Student: A glutamate on a loop of the target, a bacterial DUF5678 domain-containing protein, sits ringed by side chains from a nanobody binder.

The target sequence is: MTDKKRFLEKNSILIKEFDRYVLEHPAFANKIPDNALVVMHLEGDDEFNNWAKETAQSVAEKDNPIVYVTITELKPVRSRIEKLKLELAA

The starting nanobody is: QVQLQESGGGLVQAGGSLRLSCTTSGFTSSLNQVSWFRQAPGEEREFVGRIGVFTNKTRYADSVKGRFTISRDNAKNTFYLQMNSLKTEDTAVYYCAAISIDLMEKYWGQGTQVTVSS

This is the structural model for those sequences.
């Protein structure tokens, strides 16, 4: 997997989690400055954070401050399967 | 395909109003922001206004504050630029631009002409 593809996949996961977090914490959106480009960082992942910073700087518009939302902890991914069943095809 | 398409340009008298539309399609996730720019012949592209998609907060260039308003219609995947009290100096090709949050890429529309006559 290329570094760019790996970083884009991680970014997509973090954005989905952030969208859910904001829905569950509606007052949080008020803390984001107007006119800000919102960029995800993940604490402890310097490679991703550098990629996100550089990419954001390349797309930012004039007079467009960048705000980093640094996620400090994520819960582990676990299966959502509660029950399953094997069925063999004849 | 990811697409931005402006519409609603045309000829209008000074003091009049126009509403431009920027329809977004082909995006798989939320946008980070949508901006409007304009460019008159022989001039550099000028920032007009921006809306932050997460916050719905807007910012405008000083030259258009109080006259232009950005809004959105989520059901139609469309962003609007309402232009009131138009001046001849507002004559330009107007472009919308979007930054996708998951791809971290910037996309431009093809532009729509606005001409304000005295």
């Amino acid at each position: 997997m290329t570094d760019k593809k790996r970083f884009l996949e991680k970014n997509s996961i973090l954005i989905k989690e952030f969208d859910r977090y904001v829905l569950e914490h509606p007052a949080f959106a008020n803390k984001i400055p107007d006119n800000a480009l919102v960029v995800m960082h993940l604490e402890g992942d310097d490679e991703f954070n550098n990629w996100a910073k550089e990419t954001a700087q390349s797309v930012a518009e004039k007079d467009n401050p960048i705000v980093y939302v640094t996620i400090t902890e994520l819960k582990p991914v676990r299966s959502r399967i509660e029950k399953l069943k094997l069925e063999l095809a004849a | 395909q990811v697409q931005l398409q402006e519409s609603g340009g045309g000829l209008v008298q000074a003091g009049g109003s126009l509403r431009l539309s920027c329809t977004t399609s082909g995006f798989t996730s939320s946008l980070n922001q949508v901006s409007w720019f304009r460019q008159a012949p022989g001039e550099e592209r000028e920032f007009v206004g921006r809306i932050g998609v997460f916050t719905n907060k807007t910012r405008y260039a000083d030259s258009v504050k109080g006259r232009f308003t950005i809004s959105r219609d989520n059901a139609k995947n469309t962003f609007y630029l309402q232009m009131n009290s138009l001046k001849t100096e507002d004559t330009a090709v107007y472009y919308c631009a979007a930054i996708s949050i998951d791809l971290m890429e910037k996309y431009w529309g093809q532009g729509t002409q606005v001409t304000v006559s005295s």

How should I read mutations at this site?

Tutor: That glutamate is target E61, with each chain numbered sequentially and no antibody scheme applied. All structures and binding effects here are a prediction model's presumably reasonable guesses, and none is measured. Each round is compared with the parent, the best design so far.

Student: Binder G52, in CDR2, has no lasting contact with the target. Is G52V a stronger or weaker binder than the parent?

Tutor: Weaker, by prediction. The valine meets target N35, and binder D102 gains contact with target S12. Those gains don't explain the loss; perhaps the loop needs glycine's flexibility.

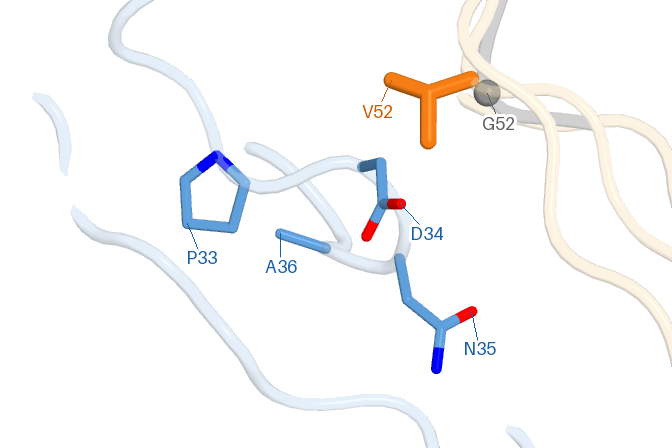
G52V near target P33, D34, N35 and A36, with the old side chain gray, the new one orange and target residues blue. Here and below, any dashes link polar atoms that lie close in one sampled model; only those that persist from model to model count as bonds in the text.

Student: Binder Q33, in CDR1, hydrogen-bonds to target E61 and N64. Were the binder to carry Q33K, how would it fare?

Tutor: Likely far worse than the parent, and no reliable bound arrangement emerges. Lysine might seem to suit a glutamate, but it cannot both donate and accept hydrogen bonds as glutamine does.

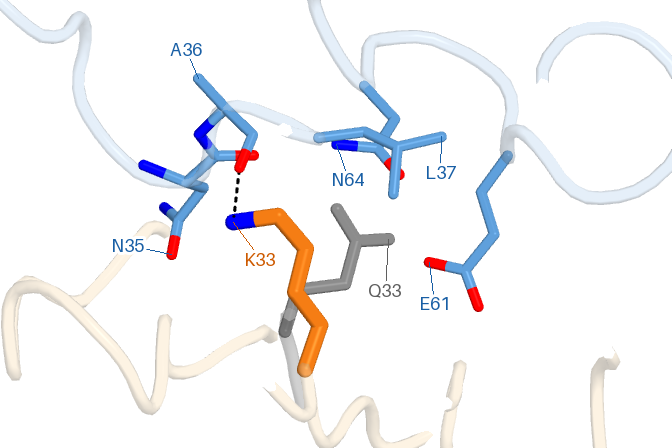
Q33K beside target E61 and N64.

Student: Q33F puts a ring in place of that hydrogen-bonding amide. Does it bind more poorly, as my colleague thinks?

Tutor: Yes, the prediction agrees. The binder's placement is uncertain, but a nonpolar ring presumably leaves target E61 and N64 short of a partner.

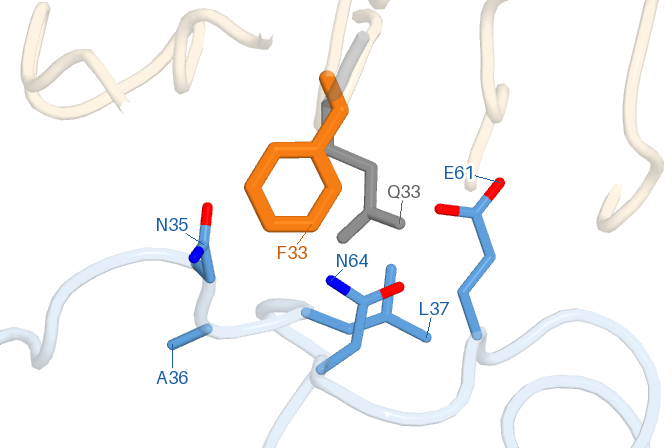
Q33F with target L37, E61 and N64.

Student: Binder R50, in CDR2, forms a salt bridge with target E61, hydrogen-bonds to N35 and lies against N64. Would binding be better or worse after R50T?

Tutor: Far worse, the model suggests, with no convincing complex. Threonine is uncharged and probably too short to reach those partners.

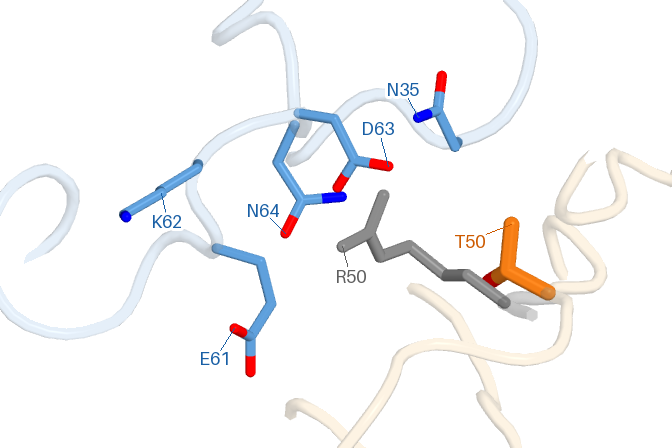
R50T near target N35, E61 and N64.

Student: Binder F54, in CDR2, rests against target F18 and V38. Is F54L stronger or weaker?

Tutor: Neither; it is predicted to be about on par, so the parent stays. Leucine touches the same residues, which suggests the aromatic ring offers nothing special.

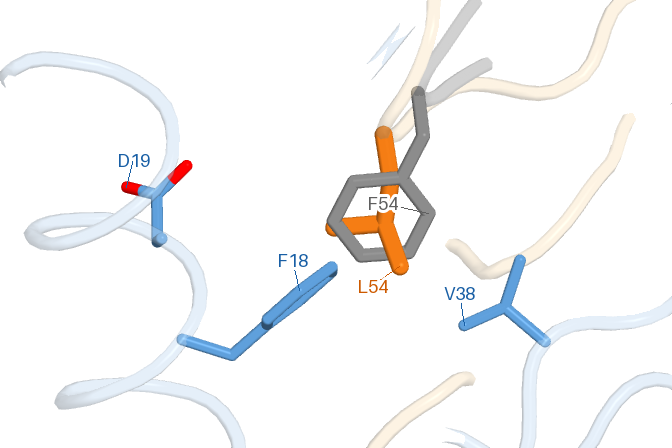
F54L beside target F18, D19 and V38.

Student: How would the binder fare with Q33M, replacing the amide that bonds to target E61 and N64?

Tutor: Likely worse, with no dependable structure to inspect. Methionine is about glutamine's size, so filling the space seems insufficient.

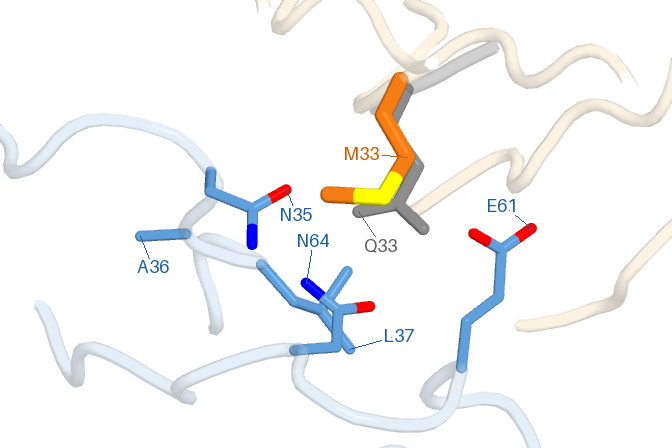
Q33M near target N35, E61 and N64.

Student: Q33E keeps the shape of that partner for target E61 and N64. My colleague expects poorer binding. What is your view?

Tutor: Poorer binding is the prediction too. The model settles on no clear docking, but glutamate loses the amide's hydrogen-bond donor and may repel target E61.

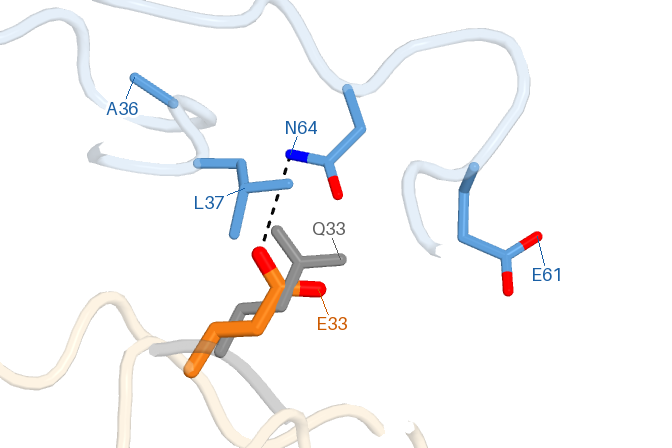
Q33E with target A36, L37, E61 and N64.

Student: Would binding be better or worse after R50L, at the arginine that pairs with target E61?

Tutor: Worse, as modelled, and the new contacts are uncertain. Leucine offers nonpolar bulk, which probably cannot replace a salt bridge and a hydrogen bond.

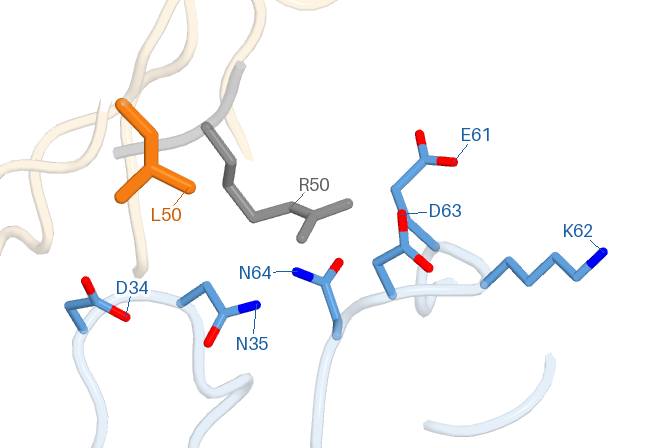
R50L near target N35, E61, D63 and N64.

Student: R50K keeps the positive charge that faces target E61. Stronger or weaker?

Tutor: Much weaker in the prediction, which yields no trustworthy pose. Charge alone seems inadequate; arginine's longer reach and flat guanidinium group may be needed to engage target N35 and E61 together.

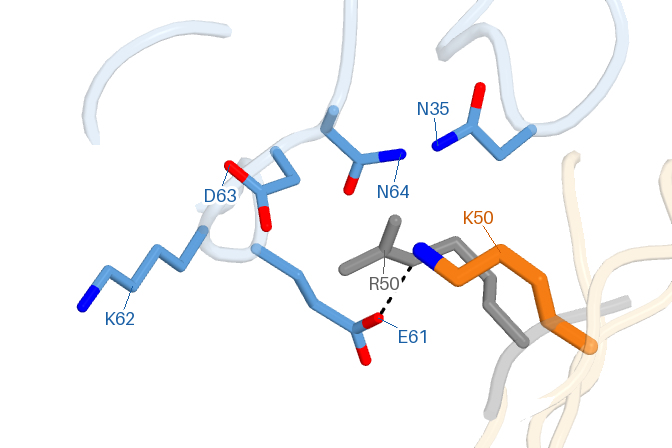
R50K beside target N35, E61 and N64.

Student: Were R50A to trim away the side chain reaching target N35, E61 and N64, how would the binder fare?

Tutor: Likely worse. Its position on the target is unresolved, and a methyl group presumably supplies none of those interactions.

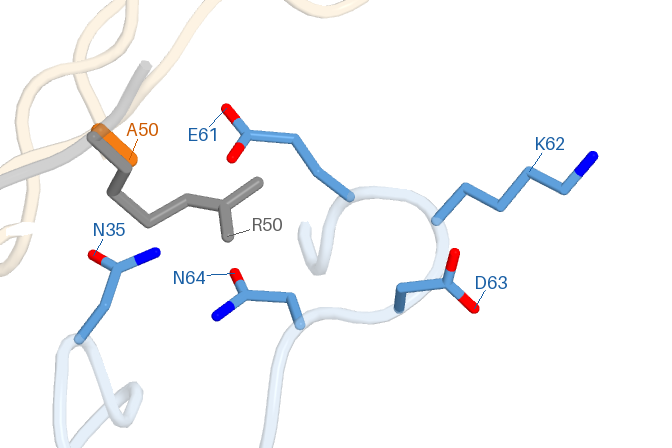
R50A with target N35, E61 and N64.

Student: R50Q offers those same target residues a neutral amide. Is my colleague right to expect weaker binding?

Tutor: Yes, it is computed to be far weaker, again without a credible complex. Polarity seems no substitute for arginine, though nothing in the contacts explains why glutamine, lysine and threonine cost more than leucine or alanine.

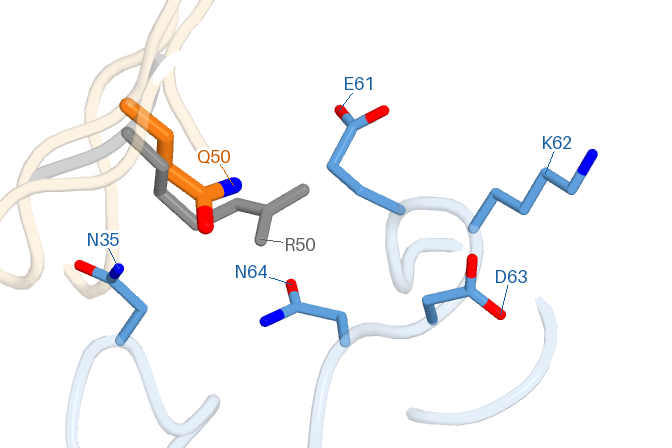
R50Q near target N35, E61, D63 and N64.

Student: F54G removes the side chain lying against target F18 and V38. Better or worse?

Tutor: Far better, by prediction, and it becomes the parent. G54 makes no persistent contact, and binder N32 loses its packing against target L37 and V38 and its hydrogen bond to the V38 backbone. In CDR3, however, I99 gains target A60 and E61, and I101 gains target L37. Since leucine changes little, shedding bulk or freeing the backbone may let the binder settle differently.

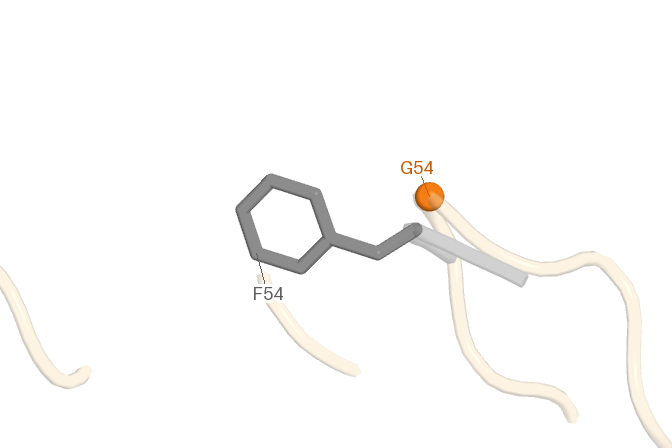
F54G, with the old binder laid onto the new pose.

Student: In this parent, N32 of CDR1 only grazes target L37. Is adding N32L stronger or weaker?

Tutor: Much weaker, the model predicts. Leucine contacts target N35, A36 and L37, but binder R50 loses target N64, and binder I99 loses target L37 and A60. The local gain may push more useful contacts apart.

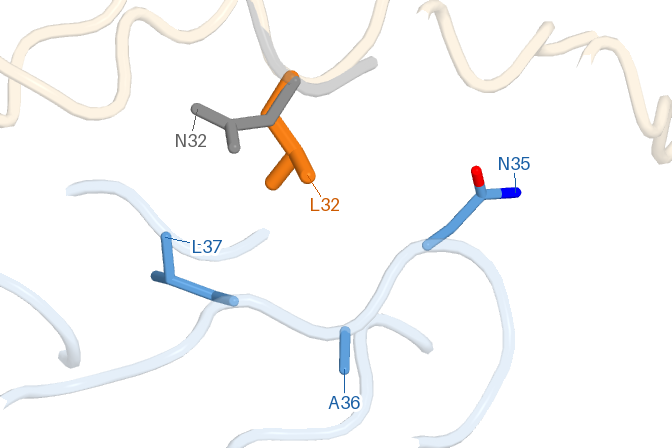
N32L beside target N35, A36 and L37.

Student: Binder R50 now forms salt bridges with target E61 and D63, hydrogen-bonds to N35 and touches N64. How would R50Q fare alongside F54G?

Tutor: Likely far worse than the parent, with no well-defined binding geometry. The acidic target loop appears to need arginine in this setting too.

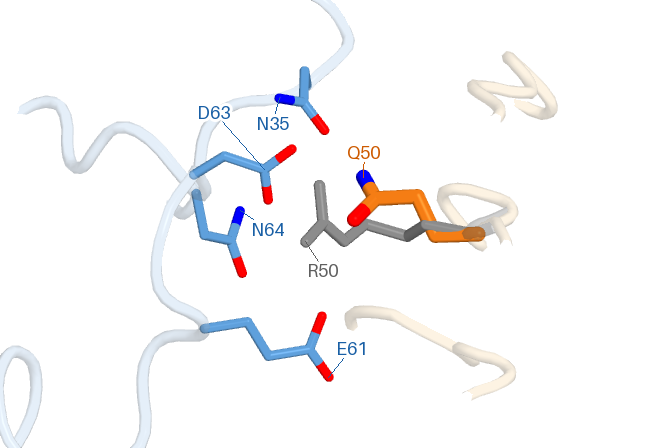
R50Q laid onto the earlier design's pose, with target N35, E61, D63 and N64.

Student: Binder D102, in CDR3, makes a backbone hydrogen bond to target N11 and touches I15. Does D102E bind more poorly, as my colleague thinks?

Tutor: No, it is predicted to bind more strongly, and it becomes the parent. E102 keeps both contacts and also packs against and hydrogen-bonds to target S12. The extra methylene probably brings the carboxylate within reach of this serine on the target helix.

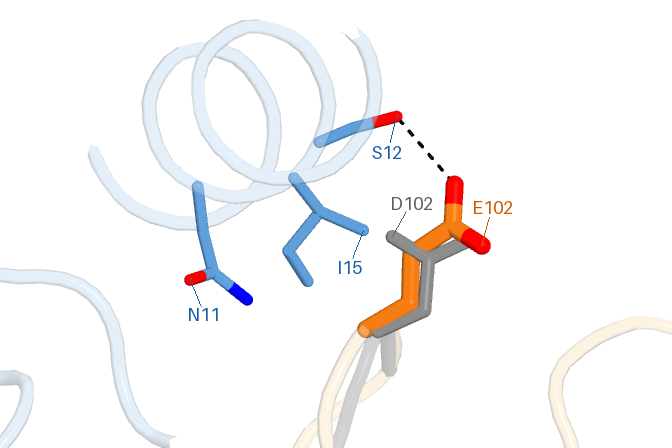
D102E beside target N11, S12 and I15.

Student: Binder I99, in CDR3, nestles among target L37, V59, A60 and E61. Would binding be better or worse after I99F?

Tutor: Far worse, as computed. The ring keeps only L37 and V59. Binder Q33 and S35 lose their hydrogen bonds to target E61, and binder I101 trades target L37 for I15. Binder Q33 now bonds to the target A36 backbone and binder R59 touches target N35, but these apparently cannot compensate. The larger ring probably disturbs the fit around E61.

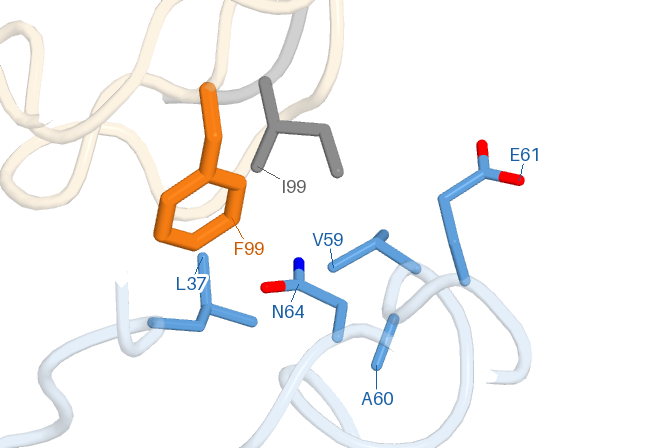
I99F among target L37, V59, A60, E61 and N64.

Student: Which design comes out best overall?

Tutor: F54G/D102E, predicted to bind far better than the start, with a confidently modelled interface. Its sequence is: QVQLQESGGGLVQAGGSLRLSCTTSGFTSSLNQVSWFRQAPGEEREFVGRIGVGTNKTRYADSVKGRFTISRDNAKNTFYLQMNSLKTEDTAVYYCAAISIELMEKYWGQGTQVTVSS

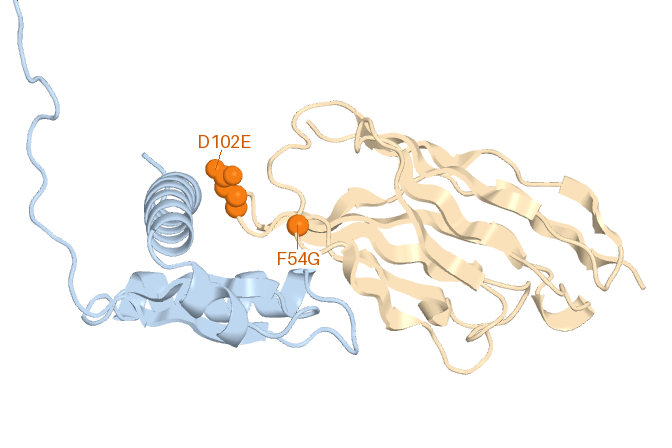
The whole final complex, target pale blue and binder pale orange, with the changes F54G/D102E as orange spheres.

Student: What does this target want from a binder?

Tutor: The predictions favor enclosing target E61, with salt bridges from binder R50 and K106, hydrogen bonds from Q33 and S35, and packing from framework F37 and CDR3 I99. They prefer arginine at 50 and glutamine at 33 to every replacement tried.

They also favor nonpolar CDR3 side chains against the target's strand and helices. Binder I99 covers target L37 and V59, binder I101 meets target L37 and V39, and binder M104 lies against target L8, W51, A52, T55 and A56. The roles of binder S35, F37, I101, M104 and K106 rest on modelled contacts alone, since none is mutated.

Elsewhere on the binder, the predictions favor glycine at 52 and 54, and glutamate at 102 to reach target S12. They disfavor leucine at 32 and phenylalanine at 99, where new contacts come at the expense of those around the target's E61 loop.